Editing a minibinder against a CMP/dCMP-type deaminase

The starting design is a helical minibinder of 63 residues: DLRERLLFMARAWGEEGPSEYGKEAKEAFDQLEYGDPSEEEMQEMLEMFQEFQEEVALRYPYI

Its target is a CMP/dCMP-type deaminase domain-containing protein from Hyphomicrobiales: MNDTELMALAQRAAGGSPNRVRQVGAAVFLCDGGEPIAACNTFPAGVADLDWRHEGDGRFVWIEHAERNAVYAAARAGRALDGATLATSFFPCIDCARAIVQTGIVRLVTPEPALEDPVWGTAFLRSRVILEEGGVELAFL

Computed backbone of the complex, before any changes:
């Protein structure tokens, strides 16, 4: 599966996101050669999607990131991520960057990080440092 | 210029930043929009927003 095809899967998965600020998708192609796993940022299974949970800082509390949902789905399926390629429709946050490194994913297909963002730019720079030092090849689309 | 840059930053922090920074962002925006801050006061605002970026990267590793 090439980078463009995997990114398209990630972008389609983003369409399932209930988040009101930013809809993000992730798709991982595993070395086992099986079907890619796709996920979006959403409430964890069984956690209710209530209006008040979207208000203020609620998205930082109640909504799980697409990248980590894809990692958790692979874990629940017993499918190893070592050597895998991940596509994300939005550059990973610091938590997700650490997860990507620690699961053995070796290639990340993702948009350029918004390093000039007045709120998040420093966080994106740190995420990129973690990914690069962790040996993850960055492919910007 | 610095005033326009700070207005953009103050608005972004008010709209997108964690709620704990909202009061300071609004105060900075009001001073920039309706007040007459000195260049030194504007430099202090810039340093404050830069400090917020460092704090957010430390405290909010998830967005």
């Amino acid at each position: 599966m090439n980078d463009t095809e995997l990114m398209a899967l990630a972008q389609r998965a983003a369409g399932g996101s209930p988040n009101r600020v930013r809809q993000v998708g992730a798709a991982v192609f595993l070395c086992d050669g099986g079907e890619p796993i796709a996920a979006c940022n959403t409430f964890p299974a069984g956690v209710a999607d209530l209006d008040w949970r979207h208000e203020g800082d609620g998205r930082f509390v109640w909504i799980e990131h697409a990248e980590r949902n894809a990692v958790y789905a692979a874990a629940r399926a017993g499918r190893a991520l070592d050597g895998a390629t991940l596509a994300t429709s939005f550059f990973p946050c610091i938590d997700c960057a650490r997860a990507i490194v620690q699961t053995g994913i070796v290639r990340l297909v993702t948009p350029e990080p918004a390093l000039e963002d007045p709120v998040w730019g420093t966080a994106f720079l740190r995420s990129r440092v973690i990914l690069e030092e962790g040996g993850v090849e960055l492919a910007f689309l | 210029d610095l005033r326009e840059r700070l207005l953009f930053m103050a608005r972004a922090w008010g709209e997108e930043g964690p709620s704990e920074y909202g009061k300071e962002a609004k105060e900075a925006f009001d001073q920039l929009e309706y007040g007459d801050p000195s260049e030194e006061e504007m430099q202090e605002m810039l340093e404050m927003f830069q400090e917020f970026q460092e704090e957010v990267a430390l405290r909010y590793p998830y967005i």

Binder helices 1 and 3 meet the target loop around P118, the start of helix 2 hydrogen-bonds to target D57, and the C-terminal tail lies against target F60, I94, W120 and F124. All structures and outcomes here are computed predictions, so experiments might show something different. Residues are the binder's unless marked as the target's, and each trial edits the incumbent, the best design so far.

1. A57→L changes a helix 3 residue touching target T122, A123 and R126, and Y60→R replaces a tail ring lying on target F60 and W120. Is predicted binding tighter or looser? Far looser, and no reliable pose emerges. Crowding at 57, lost aromatic packing at 60, or both could be responsible.

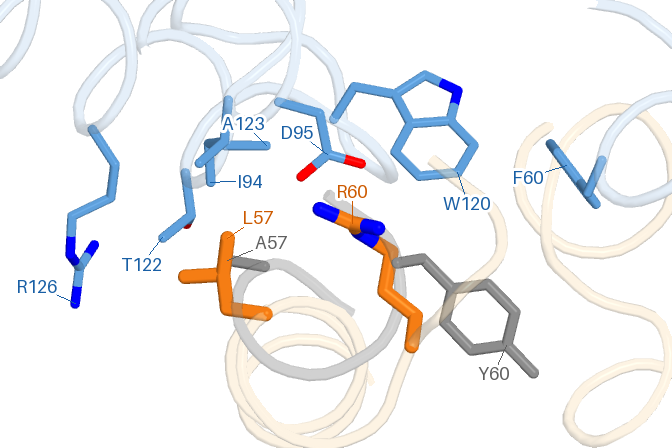
A57→L and Y60→R near target F60, W120, T122 and R126, with old side chains gray, new ones orange and target residues blue. In every panel, a dashed line is a polar contact in that particular model; the text goes by what most predictions agree on, which may be fewer bonds.

2. Q50→E and R59→K alter helix 3 residues with no lasting target contact. How does the variant compare with the incumbent? It is predicted to bind comparably and is not kept. Neither new residue engages the target, which probably explains the tie.

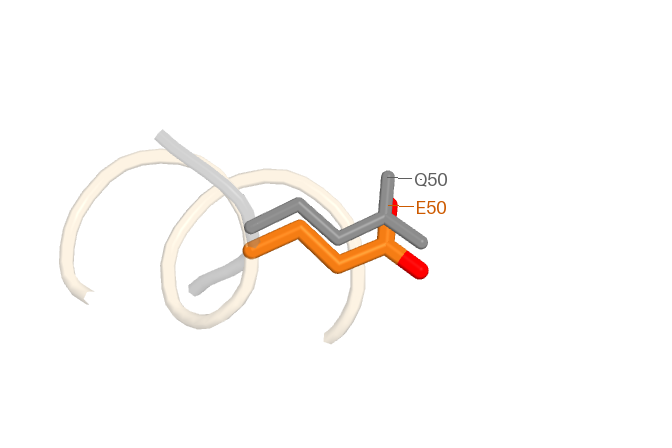
Q50→E, with no target residue near enough to draw.

3. I63→V shortens the last residue, which rests on target W120 and F124. Does this strengthen predicted binding? No, it stays about the same, and isoleucine remains. Valine touches target H65 instead, apparently an even trade.

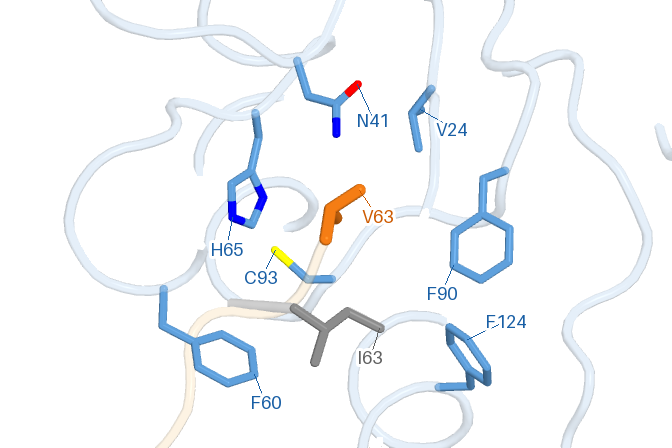
I63→V near target F60, H65 and F124.

4. F8→L removes a helix 1 ring from target P118. Where does the variant rank in predicted binding? Level with the incumbent, which stays. Leucine has no steady partner on the target, suggesting that the ring's contact adds little.

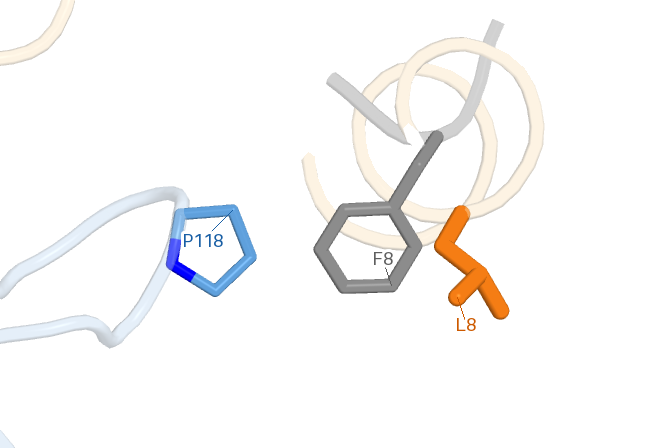
F8→L beside target P118.

5. E16→F changes a helix 1 residue whose backbone hydrogen-bonds to target R59, and Y62→F alters a tail ring touching target F60. Does the design bind better? No, it is predicted to bind worse. F16 keeps the backbone bond, while F62 meets target C93. Losing either the charge or the hydroxyl might be the cost.

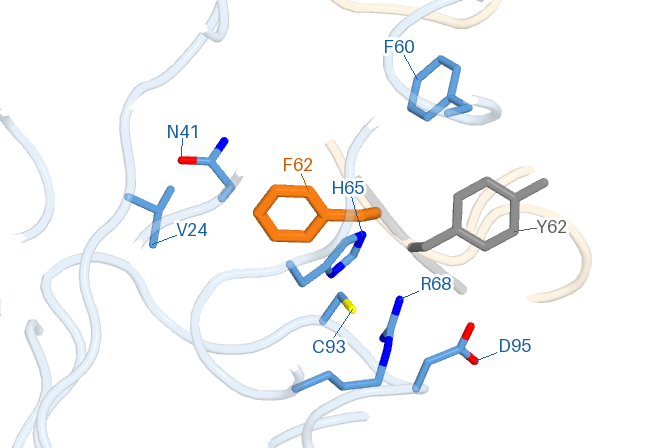
Y62→F near target F60, H65 and C93.

6. F8→Y, G17→Y and Q53→N come together. F8 touches target P118, loop residue G17 grazes target V119, and Q53 in helix 3 both touches target P118 and hydrogen-bonds to its backbone. Is the modelled binding tighter or looser? Far looser, with no dependable placement on the target. The loop may need glycine, or asparagine may be too short for the bond, but no edit is isolated.

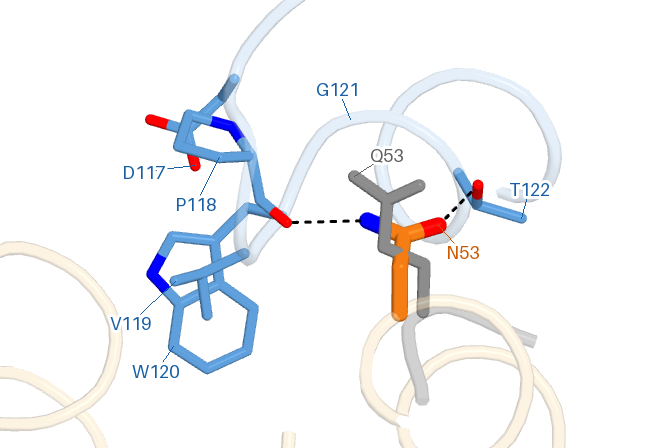
Q53→N near target P118, V119 and T122.

7. W13→F changes a helix 1 ring that touches target P118 and V119 and hydrogen-bonds to the former's backbone. P61→S replaces a proline against target I94 and D95, backbone-bonded to the first, and Y62→P removes a ring from target F60. How does binding compare afterward? It is predicted to be better, and this becomes the incumbent. F13 keeps the packing without the bond, S61 meets target C93, and P62 nestles among target F90, C93, W120 and F124. Binder I63 gains contact with target F60 and a backbone hydrogen bond to target R59. The reseated tail plausibly explains the gain, though no single edit can claim it.

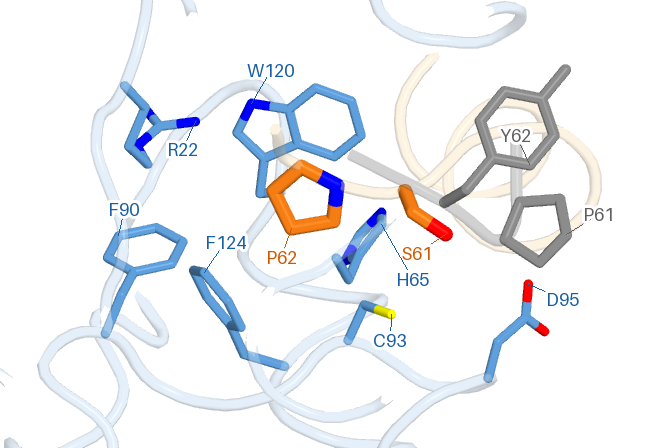
Y62→P and P61→S near target F90, C93, W120 and F124, with the old binder laid onto the new pose.

8. G14→I changes a helix 1 residue with no steady contact, S61→P alters the serine on target C93, and I63→V trims a residue now against target R59, F60, I63 and H65. Do they strengthen predicted binding? No, it weakens. I14 stays unengaged, P61 and V63 only brush the target, and Y60 leaves target W120. A second proline beside P62 may stiffen the tail unfavorably.

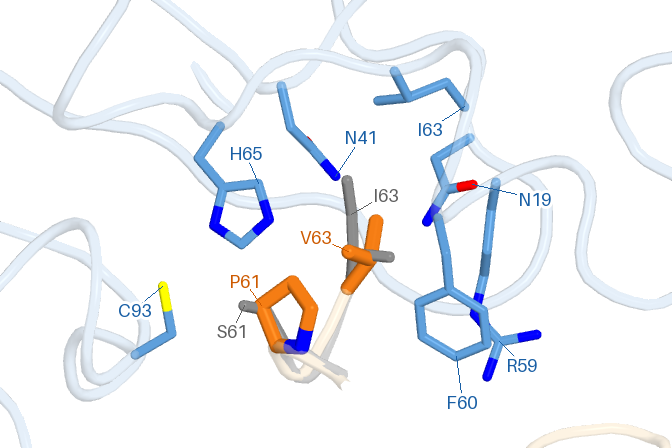
I63→V and S61→P near target R59, F60, H65 and C93.

9. P62→N replaces the proline among target F90, C93, W120 and F124. How does predicted binding rank? Below the incumbent's. Asparagine hydrogen-bonds to target R22 but loses target C93 and F124. A polar amide probably suits this largely aromatic patch less than proline's nonpolar ring.

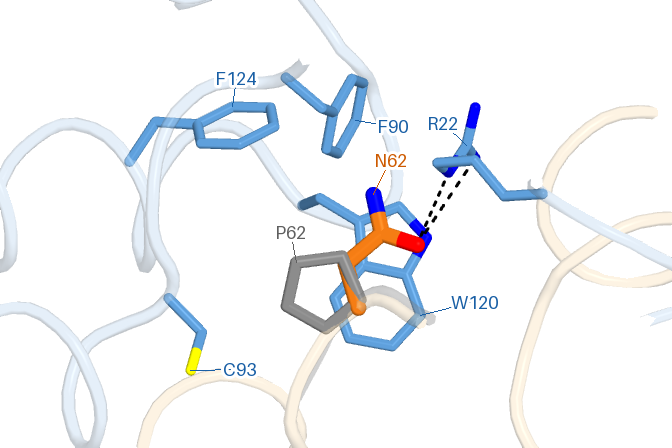
P62→N among target R22, F90, C93, W120 and F124.

10. A12→V and F13→M change helix 1 residues on target P118, with F13 also on target V119, while S19→R replaces the helix 2 serine hydrogen-bonded to target D57. Does predicted binding go up? No, it stays about the same, and the incumbent stands. V12 touches target P118, and M13 only target V119. R19 keeps just the backbone bond to target D57 but adds contact with target G56, so gains and losses may cancel.

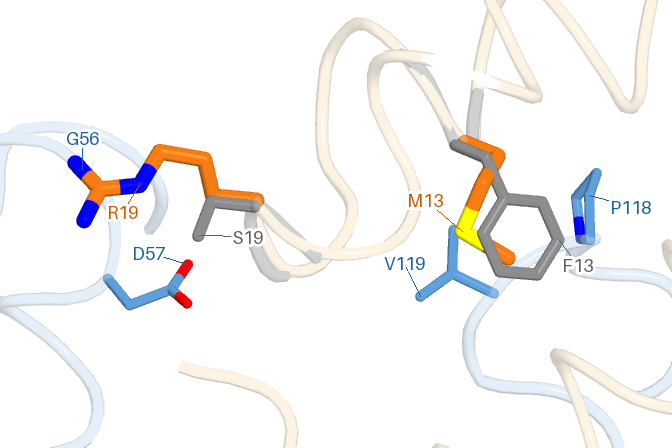
F13→M and S19→R near target G56, D57, P118 and V119.

11. A12→M enlarges the residue on target P118, and P18→L replaces a loop proline on target F60. Is binding expected to be tighter or looser? Looser. Both contacts persist, and E16 even gains a salt bridge to target R59, so the contacts leave the decline unexplained.

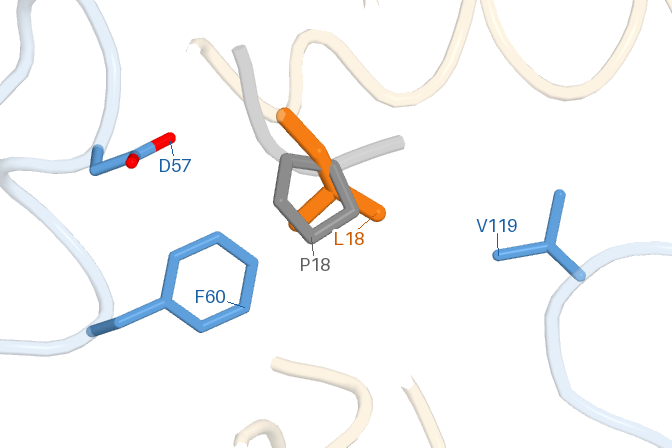
P18→L near target D57, F60 and V119.

12. P18→L, at target F60, now accompanies S19→H and Q53→Y, which replace side chains hydrogen-bonded to target D57 and P118 respectively. How does this variant compare? It is predicted to bind far worse. L18 keeps its contact, and H19 only its backbone bond. Y53 hydrogen-bonds to target T122 instead, while M9 and F13 leave target P118. The bulky tyrosine may displace helix 1, although the other edits could contribute.

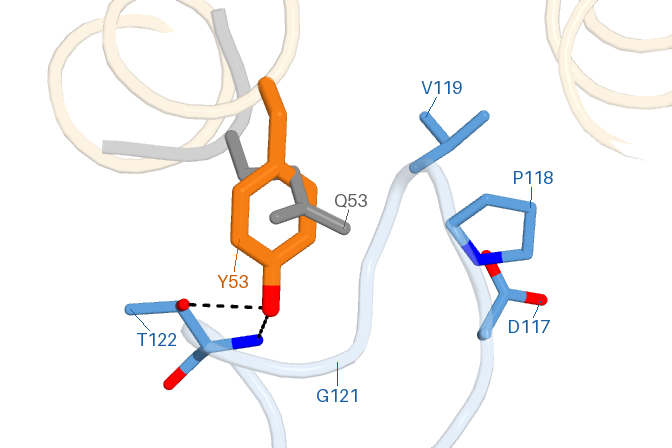
Q53→Y near target P118, V119 and T122.

13. I63→Y enlarges the residue lying against target R59, F60, I63 and H65. Does it strengthen computed binding? No, binding gets weaker. Tyrosine hydrogen-bonds to target H65 and E67 but gives up target R59, F60 and I63. The ring seems too large for isoleucine's place, and its new contacts apparently fail to compensate.

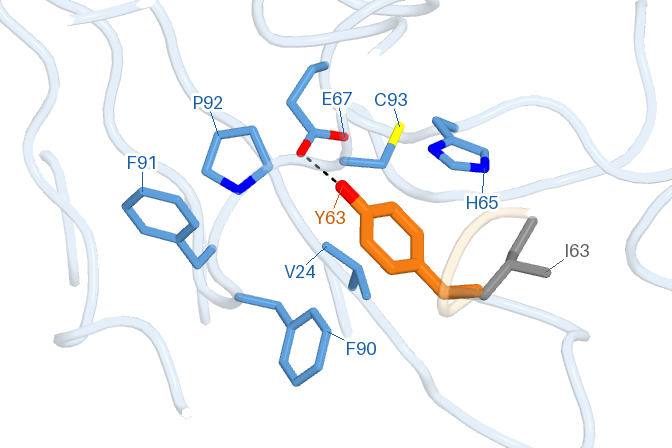
I63→Y near target V24, H65, E67 and F90.

14. S61→W adds bulk at target C93, and I63→E puts a charge on the residue touching target R59, F60, I63 and H65. Where does predicted binding rank? Far below the incumbent's. W61 spreads across target H65, F91, C93 and F124, E63 approaches the like-charged target E67, and M9 and F13 lose target P118. Both repulsion and crowding are plausible causes.

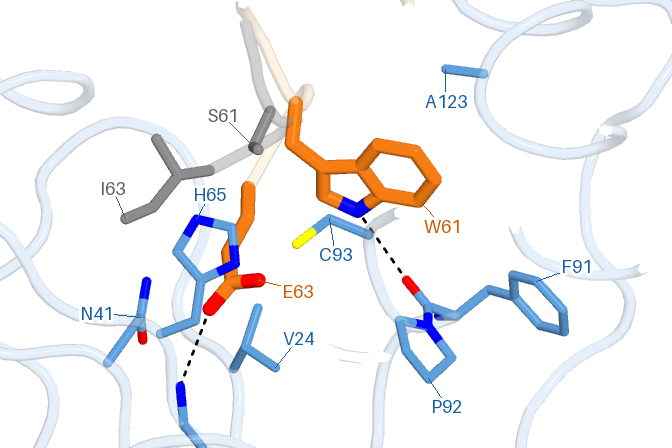
I63→E and S61→W near target V24, H65, F91 and C93.

15. A12→G removes a methyl group resting on target P118. Does the design bind better? Yes, predicted binding goes up, and the edit is kept. Glycine only skims target P118 and V119, and F13 loses the former. Lost contacts hardly explain a gain, but less bulk may let helix 1 sit more comfortably beside this loop.

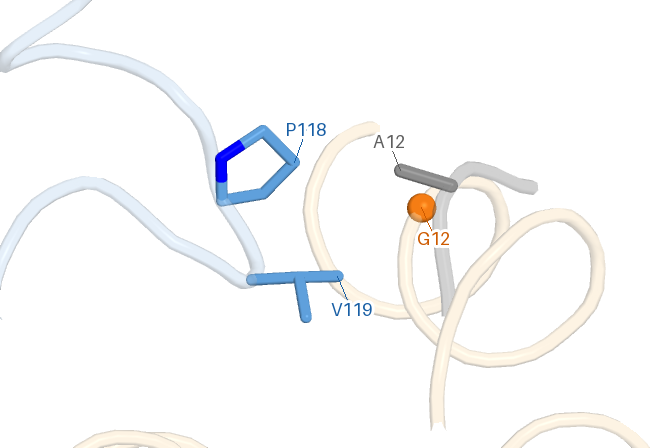
A12→G beside target P118 and V119.

16. G14→I changes the unengaged helix 1 glycine, and I63→V shortens the residue on target R59, F60, I63 and H65. Is predicted binding tighter or looser? Tighter, and both edits are kept. V63 retains the backbone bond to target R59 and all its packing except target F60. I14 makes no steady contact, so the contacts offer no clear cause, though replacing glycine may stabilize the helix. The contrast with trial 8 casts suspicion on S61→P, but position 12 differs too.

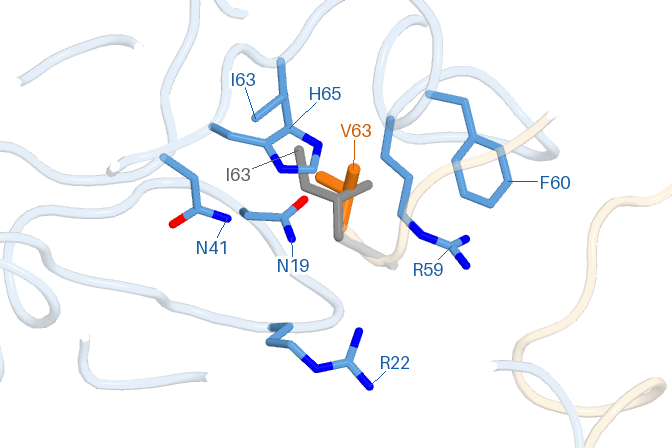
I63→V near target R59, F60, I63 and H65.

The best design carries A12→G, W13→F, G14→I, P61→S, Y62→P and I63→V. It has a confidently modelled interface and is predicted to bind far better than the start: DLRERLLFMARGFIEEGPSEYGKEAKEAFDQLEYGDPSEEEMQEMLEMFQEFQEEVALRYSPV

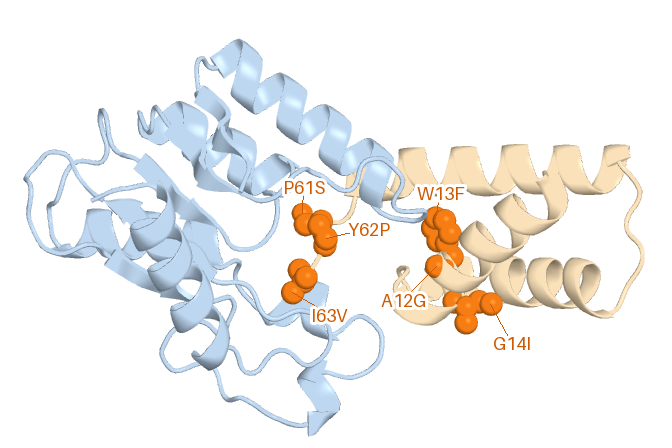
The final complex, with the target pale blue, the binder pale orange and side chains that differ from the start as orange spheres.

The predictions favor a compact tail: serine at 61 against target C93, proline at 62 among target F90, W120 and F124, and valine or isoleucine at 63, with its backbone bonded to target R59. Beside target P118 and V119, they favor glycine at 12 and accept a hydrophobic residue at 13.

The favored design also keeps P18 on target F60, S19 bonded to target D57, Q53 bonded to target P118, small A57 against target T122 and A123, and aromatic Y60 on target F60 and W120, though none of these is edited alone. The predictions argue against asparagine at 62 and tyrosine at 63 and, less directly, against bulk at 61 or negative charge near target E67. Extra contacts seem to help little when they displace existing ones.